# Side-chain preferences of an antibody Fv against a ThiS-family protein

An arginine projects from a strand of the target, a ThiS-family protein from Actinomycetes, and meets both chains of an antibody Fv. The complexes described here are computed models, and every binding outcome is predicted from them rather than measured.

Target sequence: MRENDGDTVGVQVRFFAAAAEAAGTDVATVQVARDLSVAETAAQAGGCGSDLNRVLSISSYLVGGLRESGQKRLADLDDLTDLTIDVLPPFAGG

Starting design: VH: QVQLVQSGAEVKKPGASVKVSCKGSGYTFTDYYMHWVRQAPGQRLEWIGEIFPDVGATKYNQKFKGRVTLTVDISASTAYMELSSLRSEDTAVYYCARLRFLRGGTDTLDIWGQGTLVTVSS VL: DVVMTQSPLSLPVTPGEPASISCRSSQSLQSSNSYVTLNWYLQKPGQSPQLLIYGISNRFSGVPDRFSGSGSGTDFTLKISRVEAEDVGVYYCMQRSPTSLTFGQGTKVEIK

Numbering is sequential along each chain. Binder residues carry the prefix VH or VL, and all others belong to the target.

In the starting design this arginine, Arg14, forms a salt bridge with VH Glu50 and hydrogen bonds with VH Tyr33 and the backbone of VL Pro98. Beside it, Phe16, Leu62 and Leu88 present a hydrophobic face to VH, while Arg67 pairs with VH Asp31 and VH Asp54. CDR-L1 covers the strands around Gln12 and Thr29.

## The hydrophobic face and neighbouring strands

VH V55M + VL N33R is evaluated for its effect on binding, and the prediction is unfavorable relative to the start. VH Val55 originally rests against Leu88, while VL Asn33 touches Thr29 and hydrogen-bonds to Gln31. Both replacements are longer and may fit poorly, but the variant cannot be placed reliably, so its contacts are unknown.

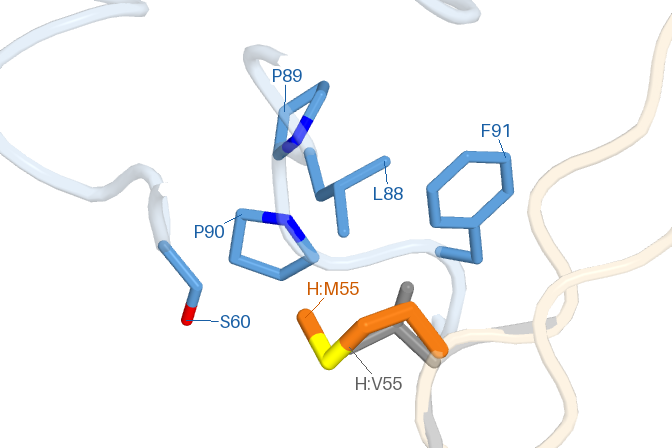
VH V55M near target Leu88, Pro89 and Phe91, with the old side chain gray, the new one orange and target residues blue. In every panel, a dashed line is a polar contact in that particular model; a bond that most other predictions lack is treated as absent in the text.

According to the prediction, the VH F52W + VH G105N variant binds worse than the start, which remains the best design so far. VH Phe52 lies across Leu62 and Leu88, and VH Gly105 grazes Asp82. No dependable pose emerges, so crowding by the larger side chains is only a possibility.

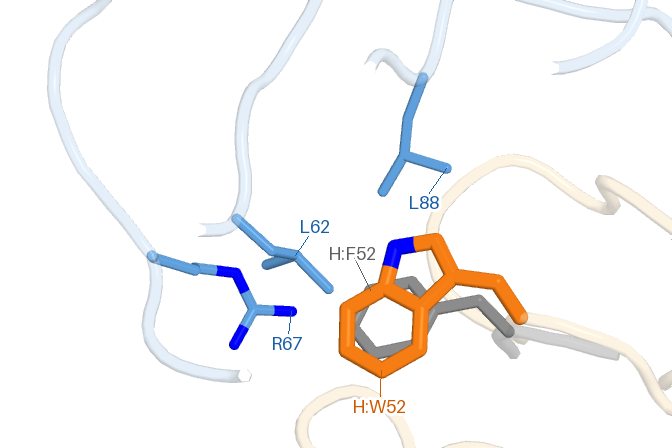
VH F52W laid onto the earlier design's pose, beside target Leu62, Arg67 and Leu88.

If VH Y33W + VL Y35F were made, binding would be expected to improve. VH Trp33 gives up the tyrosine's hydrogen bonds to Arg14 and Asp86, keeps Phe16 and Leu62, and reaches Leu88. VL Phe35 loses a hydrogen bond to the Gly10 backbone but adds Val11 to its packing against Gln12 and Asp82. Elsewhere, the VH Gly104 backbone gains a hydrogen bond to Asp79. Broader nonpolar contact plausibly outweighs the lost polar bonds, although neither edit can be credited alone. Both are carried forward.

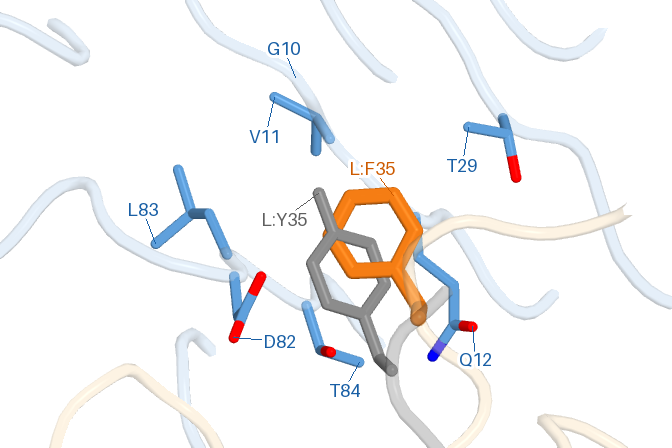
VL Y35F among target Gly10, Val11, Gln12 and Asp82.

Swapping in VH F52Y + VH F101Y + VL F35Y is predicted to leave a weaker binder than the best design so far. Each edit adds a hydroxyl to a ring. VH Tyr52 still covers Leu62 and Leu88, but VH Tyr101 keeps Gly64 without Gly65, VL Tyr35 loses Val11, and VH Asp54 stops packing against Arg67. The hydroxyls gain no hydrogen bonds to the target, so they may cost desolvation without repayment.

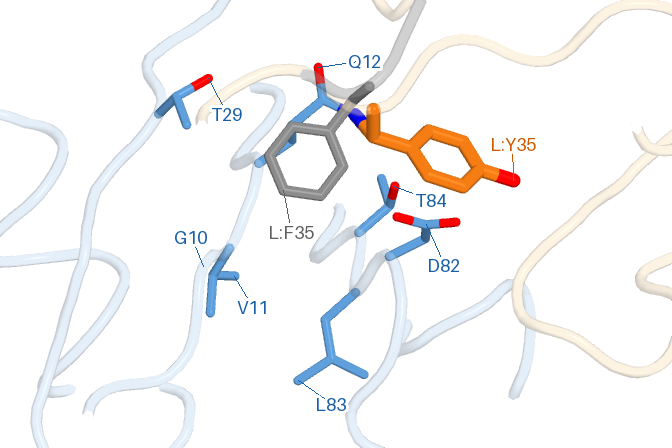
VL F35Y beside target Val11, Gln12 and Asp82.

In silico, VH F52G + VH K59V should lower affinity sharply. Glycine removes the ring covering Leu62 and Leu88. Valine cannot reproduce the chemistry of VH Lys59, which lies along Phe16, hydrogen-bonds to the Phe15 backbone and pairs with Asp26. Either loss could explain why the model finds no settled binding mode.

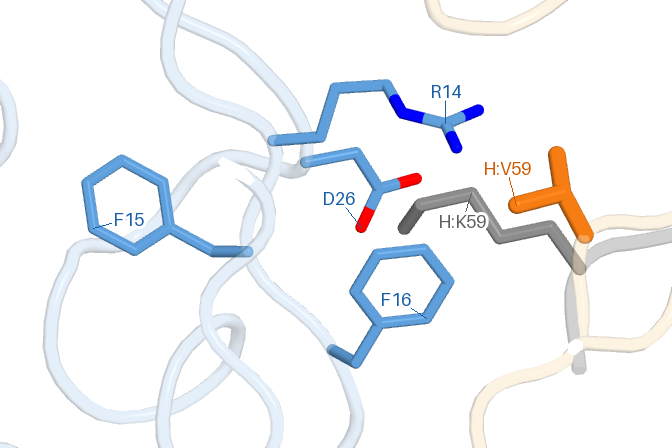
VH K59V laid onto the earlier design's pose, near target Phe15, Phe16 and Asp26.

For VH W33F + VH G104T + VL P98E, the computed verdict on binding is strongly unfavorable. The edits shrink the ring spanning Phe16, Leu62 and Leu88, add a branched side chain beside Asp79, and put a charge where VL Pro98 fits against Gln12, Arg14 and Val27. With the resulting pose uncertain, their contributions cannot be separated.

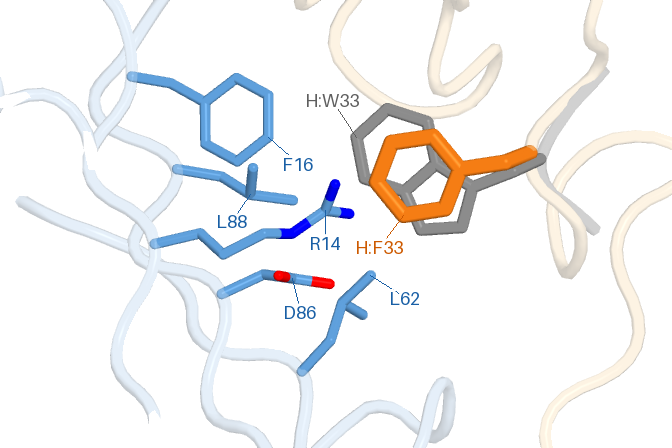
VH W33F laid onto the earlier design's pose, facing target Phe16, Leu62 and Leu88.

## CDR-H3 and the centre of the site

The VH M34I + VH T108A variant is predicted to bind about as well as the best design so far. Neither position holds a steady target contact before or after. VL Phe35 gains Leu83, while VH Trp33 loses Leu88, VH Asp54 its packing against Arg67, and VH Gly104 its bond to Asp79. These indirect shifts bring no clear net change, and the edits are not retained.

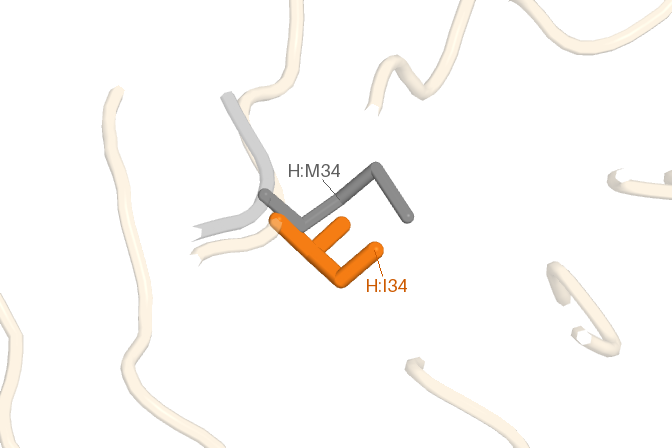
VH M34I, with no target residue close enough to be drawn.

If VH F101I + VH G105I were made, predicted binding would be severely compromised. VH Phe101 lies over Gly64 and Gly65, whose exposed backbone may suit a flat ring better than a branched chain. VH Gly105 skims Thr81 and Asp82, where isoleucine may lack room. Both readings are tentative because the variant has no reliable placement.

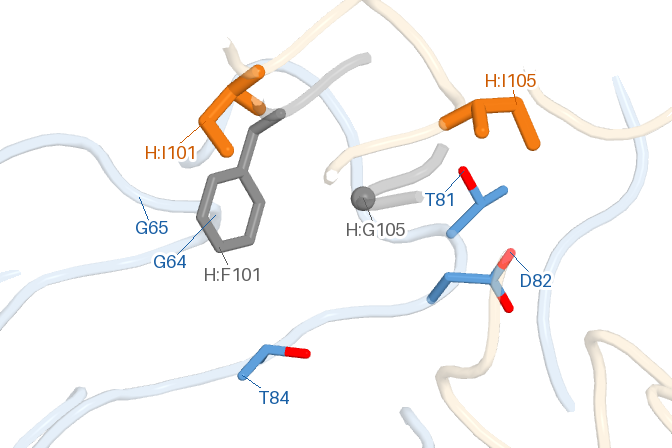
VH F101I + VH G105I near target Gly64, Gly65, Thr81 and Asp82.

Introducing VH W33R + VH K59W is expected to leave a much weaker binder. Arginine brings a charge to the position covering Phe16, Leu62 and Leu88, while tryptophan removes the amine that engages Phe15 and Asp26. The complex is too uncertain to assign new contacts, but both replacements appear chemically mismatched.

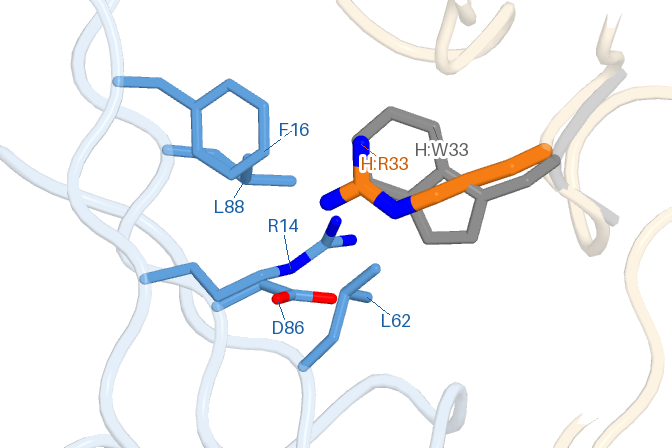
VH W33R laid onto the earlier design's pose, near target Arg14, Phe16, Leu62 and Leu88.

In silico, VH G104T alone should lower affinity. Threonine gains packing against Asp79 and Leu83 but loses the backbone hydrogen bond that glycine makes to Asp79. This suggests that backbone geometry matters more here than added contact surface.

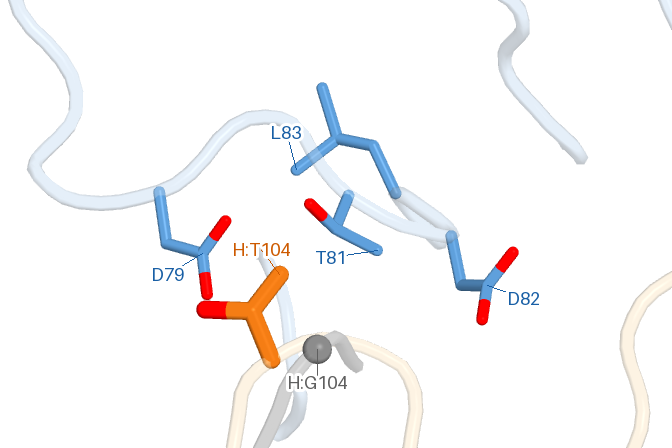
VH G104T beside target Asp79 and Leu83.

VH F101Y + VH L102F + VL P98A is evaluated against the best design so far, and the prediction is strongly favorable. VH Tyr101 touches Gly64 but not Gly65, and VH Phe102, like the leucine it replaces, has no persistent target contact. VL Ala98 releases Gln12 while keeping its backbone hydrogen bond to Arg14 and its packing against Arg14 and Val27. These contacts do not explain the gain, and VH F101Y also appears in an earlier unfavorable variant. The edits are carried forward as a set.

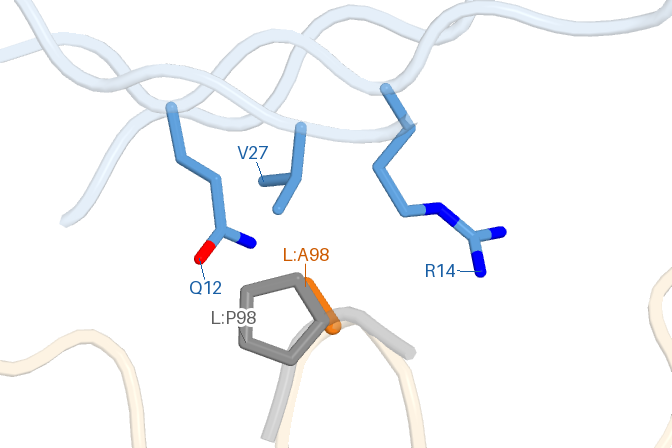
VL P98A with target Gln12, Arg14 and Val27.

## The charged loops at the rim

According to the prediction, the VH T30S + VH R103W variant binds far worse than this new best. VH Ser30 keeps the backbone hydrogen bond to Arg67 and also bonds to it through its side chain. VH Trp103 rests against Asp79, which the arginine only brushes. The added contacts do not account for the decline, though removing a positive charge near an acidic loop might.

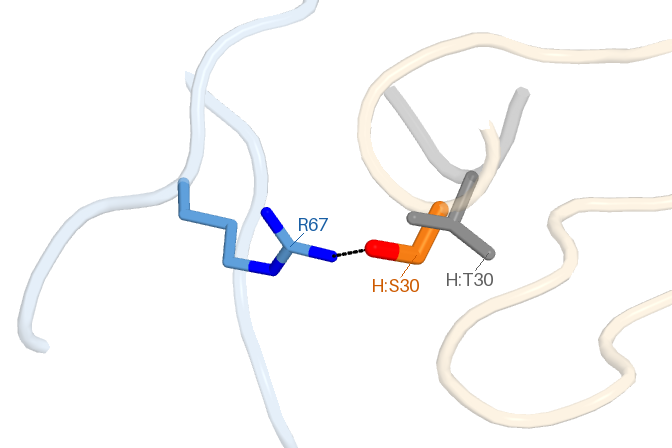
VH T30S beside target Arg67.

Were VL S34R + VL F35S made, modelled binding would probably suffer. VL Arg34 reaches Gln12, Asp82 and the Leu83 backbone from a previously unengaged position. VL Ser35 hydrogen-bonds to Asp82 but surrenders the ring's packing against Val11, Gln12, Thr29 and Asp82, and VH Ala57 loses Phe91. The new, largely polar contacts seem a poor exchange for aromatic coverage.

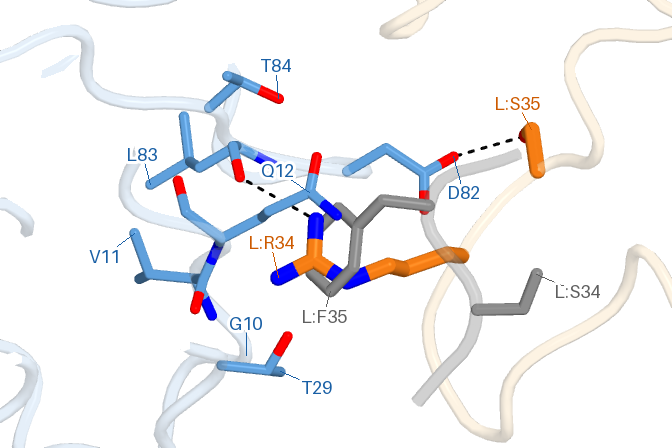
VL S34R + VL F35S near target Val11, Gln12, Asp82 and Leu83, with the old binder laid onto the new pose.

Swapping in VH G104A + VL S34G is predicted to weaken the binder. VH Ala104 loses the backbone bond to Asp79 and only grazes Thr81 and Asp82. VL Gly34 makes faint contact with Gln12 and Asp82, while neighbouring VL Phe35 slips off Val11 and Asp82. A shift in either loop could be responsible.

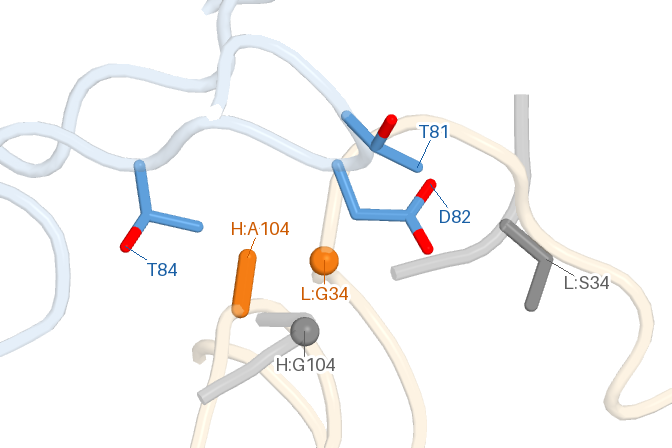
VH G104A + VL S34G near target Thr81, Asp82 and Thr84, with the old binder laid onto the new pose.

In silico, VH D107G should raise affinity. Neither residue steadily touches the target, so direct contacts offer no explanation. Glycine may let CDR-H3 settle differently, or removing a carboxylate may ease longer-range repulsion from the acidic target. The edit joins the best design so far.

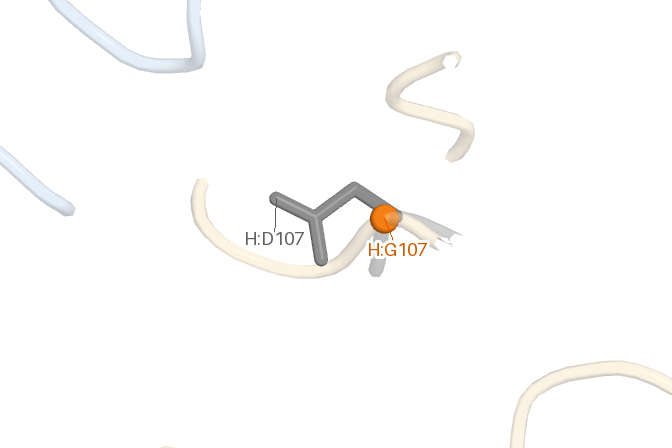
VH D107G, with no target residue near enough to be shown.

For VH G56P + VH G104P, the computed effect on binding is favorable. VH Pro56 turns a glancing approach to Phe91 into packing. VH Gly104 by now only skims Asp79, Thr81 and Asp82, whereas proline sits against Asp79 and makes a backbone hydrogen bond to Thr84. VL Thr99 also gains Val27. Proline may hold these loops in suitable shapes, and at VH position 104 it provides a backbone bond that threonine and alanine lack. Both edits are kept, with their separate shares unknown.

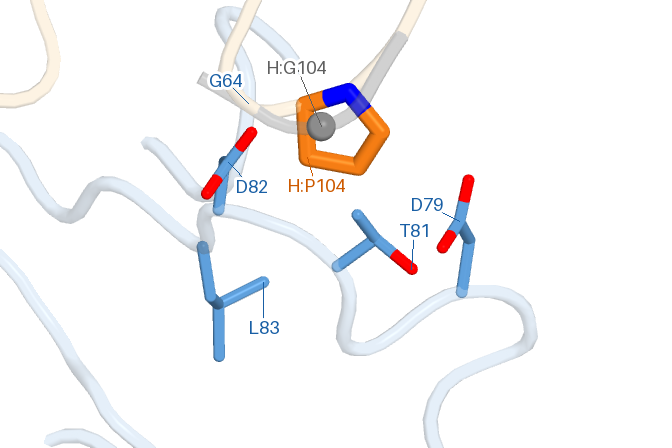
VH G104P near target Asp79, Thr81 and Asp82.

## CDR-L1 and the surroundings of Arg14

The VL N33T variant is predicted to bind much like the best design so far. Threonine gives up the asparagine's contact with Thr29, and the salt bridge from VH Lys59 to Asp26 also lapses. Neither interaction therefore seems decisive in this background, and the asparagine stays.

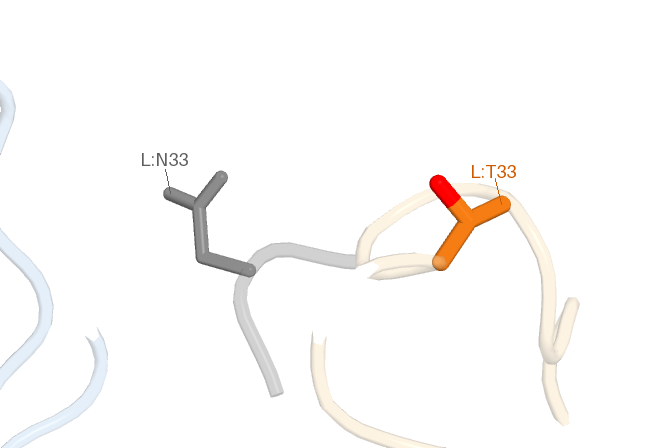
VL N33T with the old binder laid onto the new pose and no target residue close enough to be drawn.

If VH E50W + VL F35H were made, binding would be expected to deteriorate greatly. Tryptophan replaces the counter-charge to Arg14 with bulk, leaving the like-charged VL Arg96 nearby. Histidine offers a smaller, more polar ring where VL Phe35 covers Gly10, Val11, Gln12, Thr29 and Asp82. Either edit could be damaging, and no trustworthy pose is available to distinguish them.

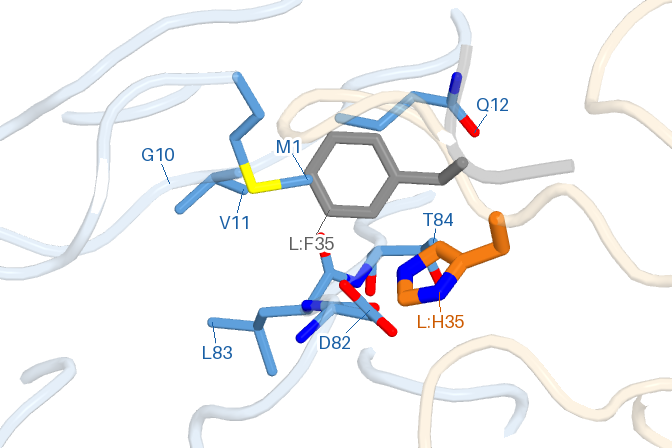
VL F35H laid onto the earlier design's pose, among target Gly10, Val11, Gln12 and Asp82.

## The interface as a whole

The best design overall carries VH Y33W + G56P + F101Y + L102F + G104P + D107G and VL Y35F + P98A. Its interface is modelled with confidence, and it is predicted to bind far better than the start.

Final design: VH: QVQLVQSGAEVKKPGASVKVSCKGSGYTFTDYWMHWVRQAPGQRLEWIGEIFPDVPATKYNQKFKGRVTLTVDISASTAYMELSSLRSEDTAVYYCARLRYFRPGTGTLDIWGQGTLVTVSS VL: DVVMTQSPLSLPVTPGEPASISCRSSQSLQSSNSFVTLNWYLQKPGQSPQLLIYGISNRFSGVPDRFSGSGSGTDFTLKISRVEAEDVGVYYCMQRSATSLTFGQGTKVEIK

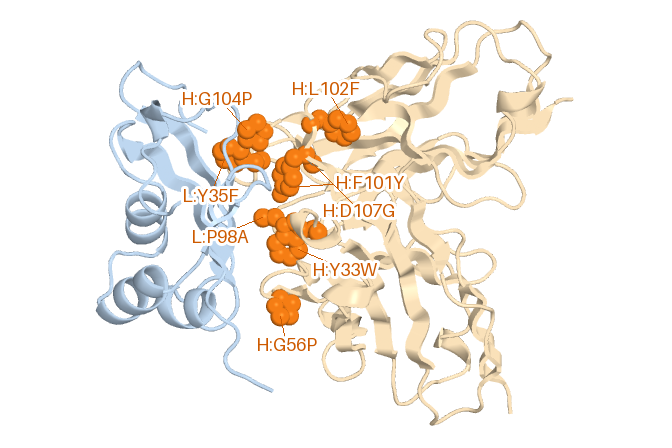
The final complex, with the target pale blue, the binder pale orange and side chains that differ from the start as orange spheres.

The predictions favor aromatic coverage of the target's strands: VH Trp33 and VH Phe52 on the face formed by Phe16, Leu62 and Leu88, and VL Phe35 around Val11 and Gln12. The favored designs also keep an aromatic ring at VH position 101 over Gly64, and complementary charges around this core. VH Glu50 meets Arg14, VH Asp31 and VH Asp54 meet Arg67, and VH Lys59 runs along Phe16 toward Asp26, although that last salt bridge appears dispensable.

In the loops, the predictions favor compact residues: proline at VH positions 56 and 104, glycine at VH position 107, and alanine at VL position 98 with its backbone bound to Arg14. Of these, only the glycine is supported by an isolated edit. Mostly on the evidence of combined edits, they argue against shrinking the core aromatics or making them more polar, removing the acid beside Arg14, replacing VH Lys59 or VH Arg103 with hydrophobic residues, enlarging VH Gly105, and adding a side chain at VH position 104 that leaves its backbone without a partner on the target.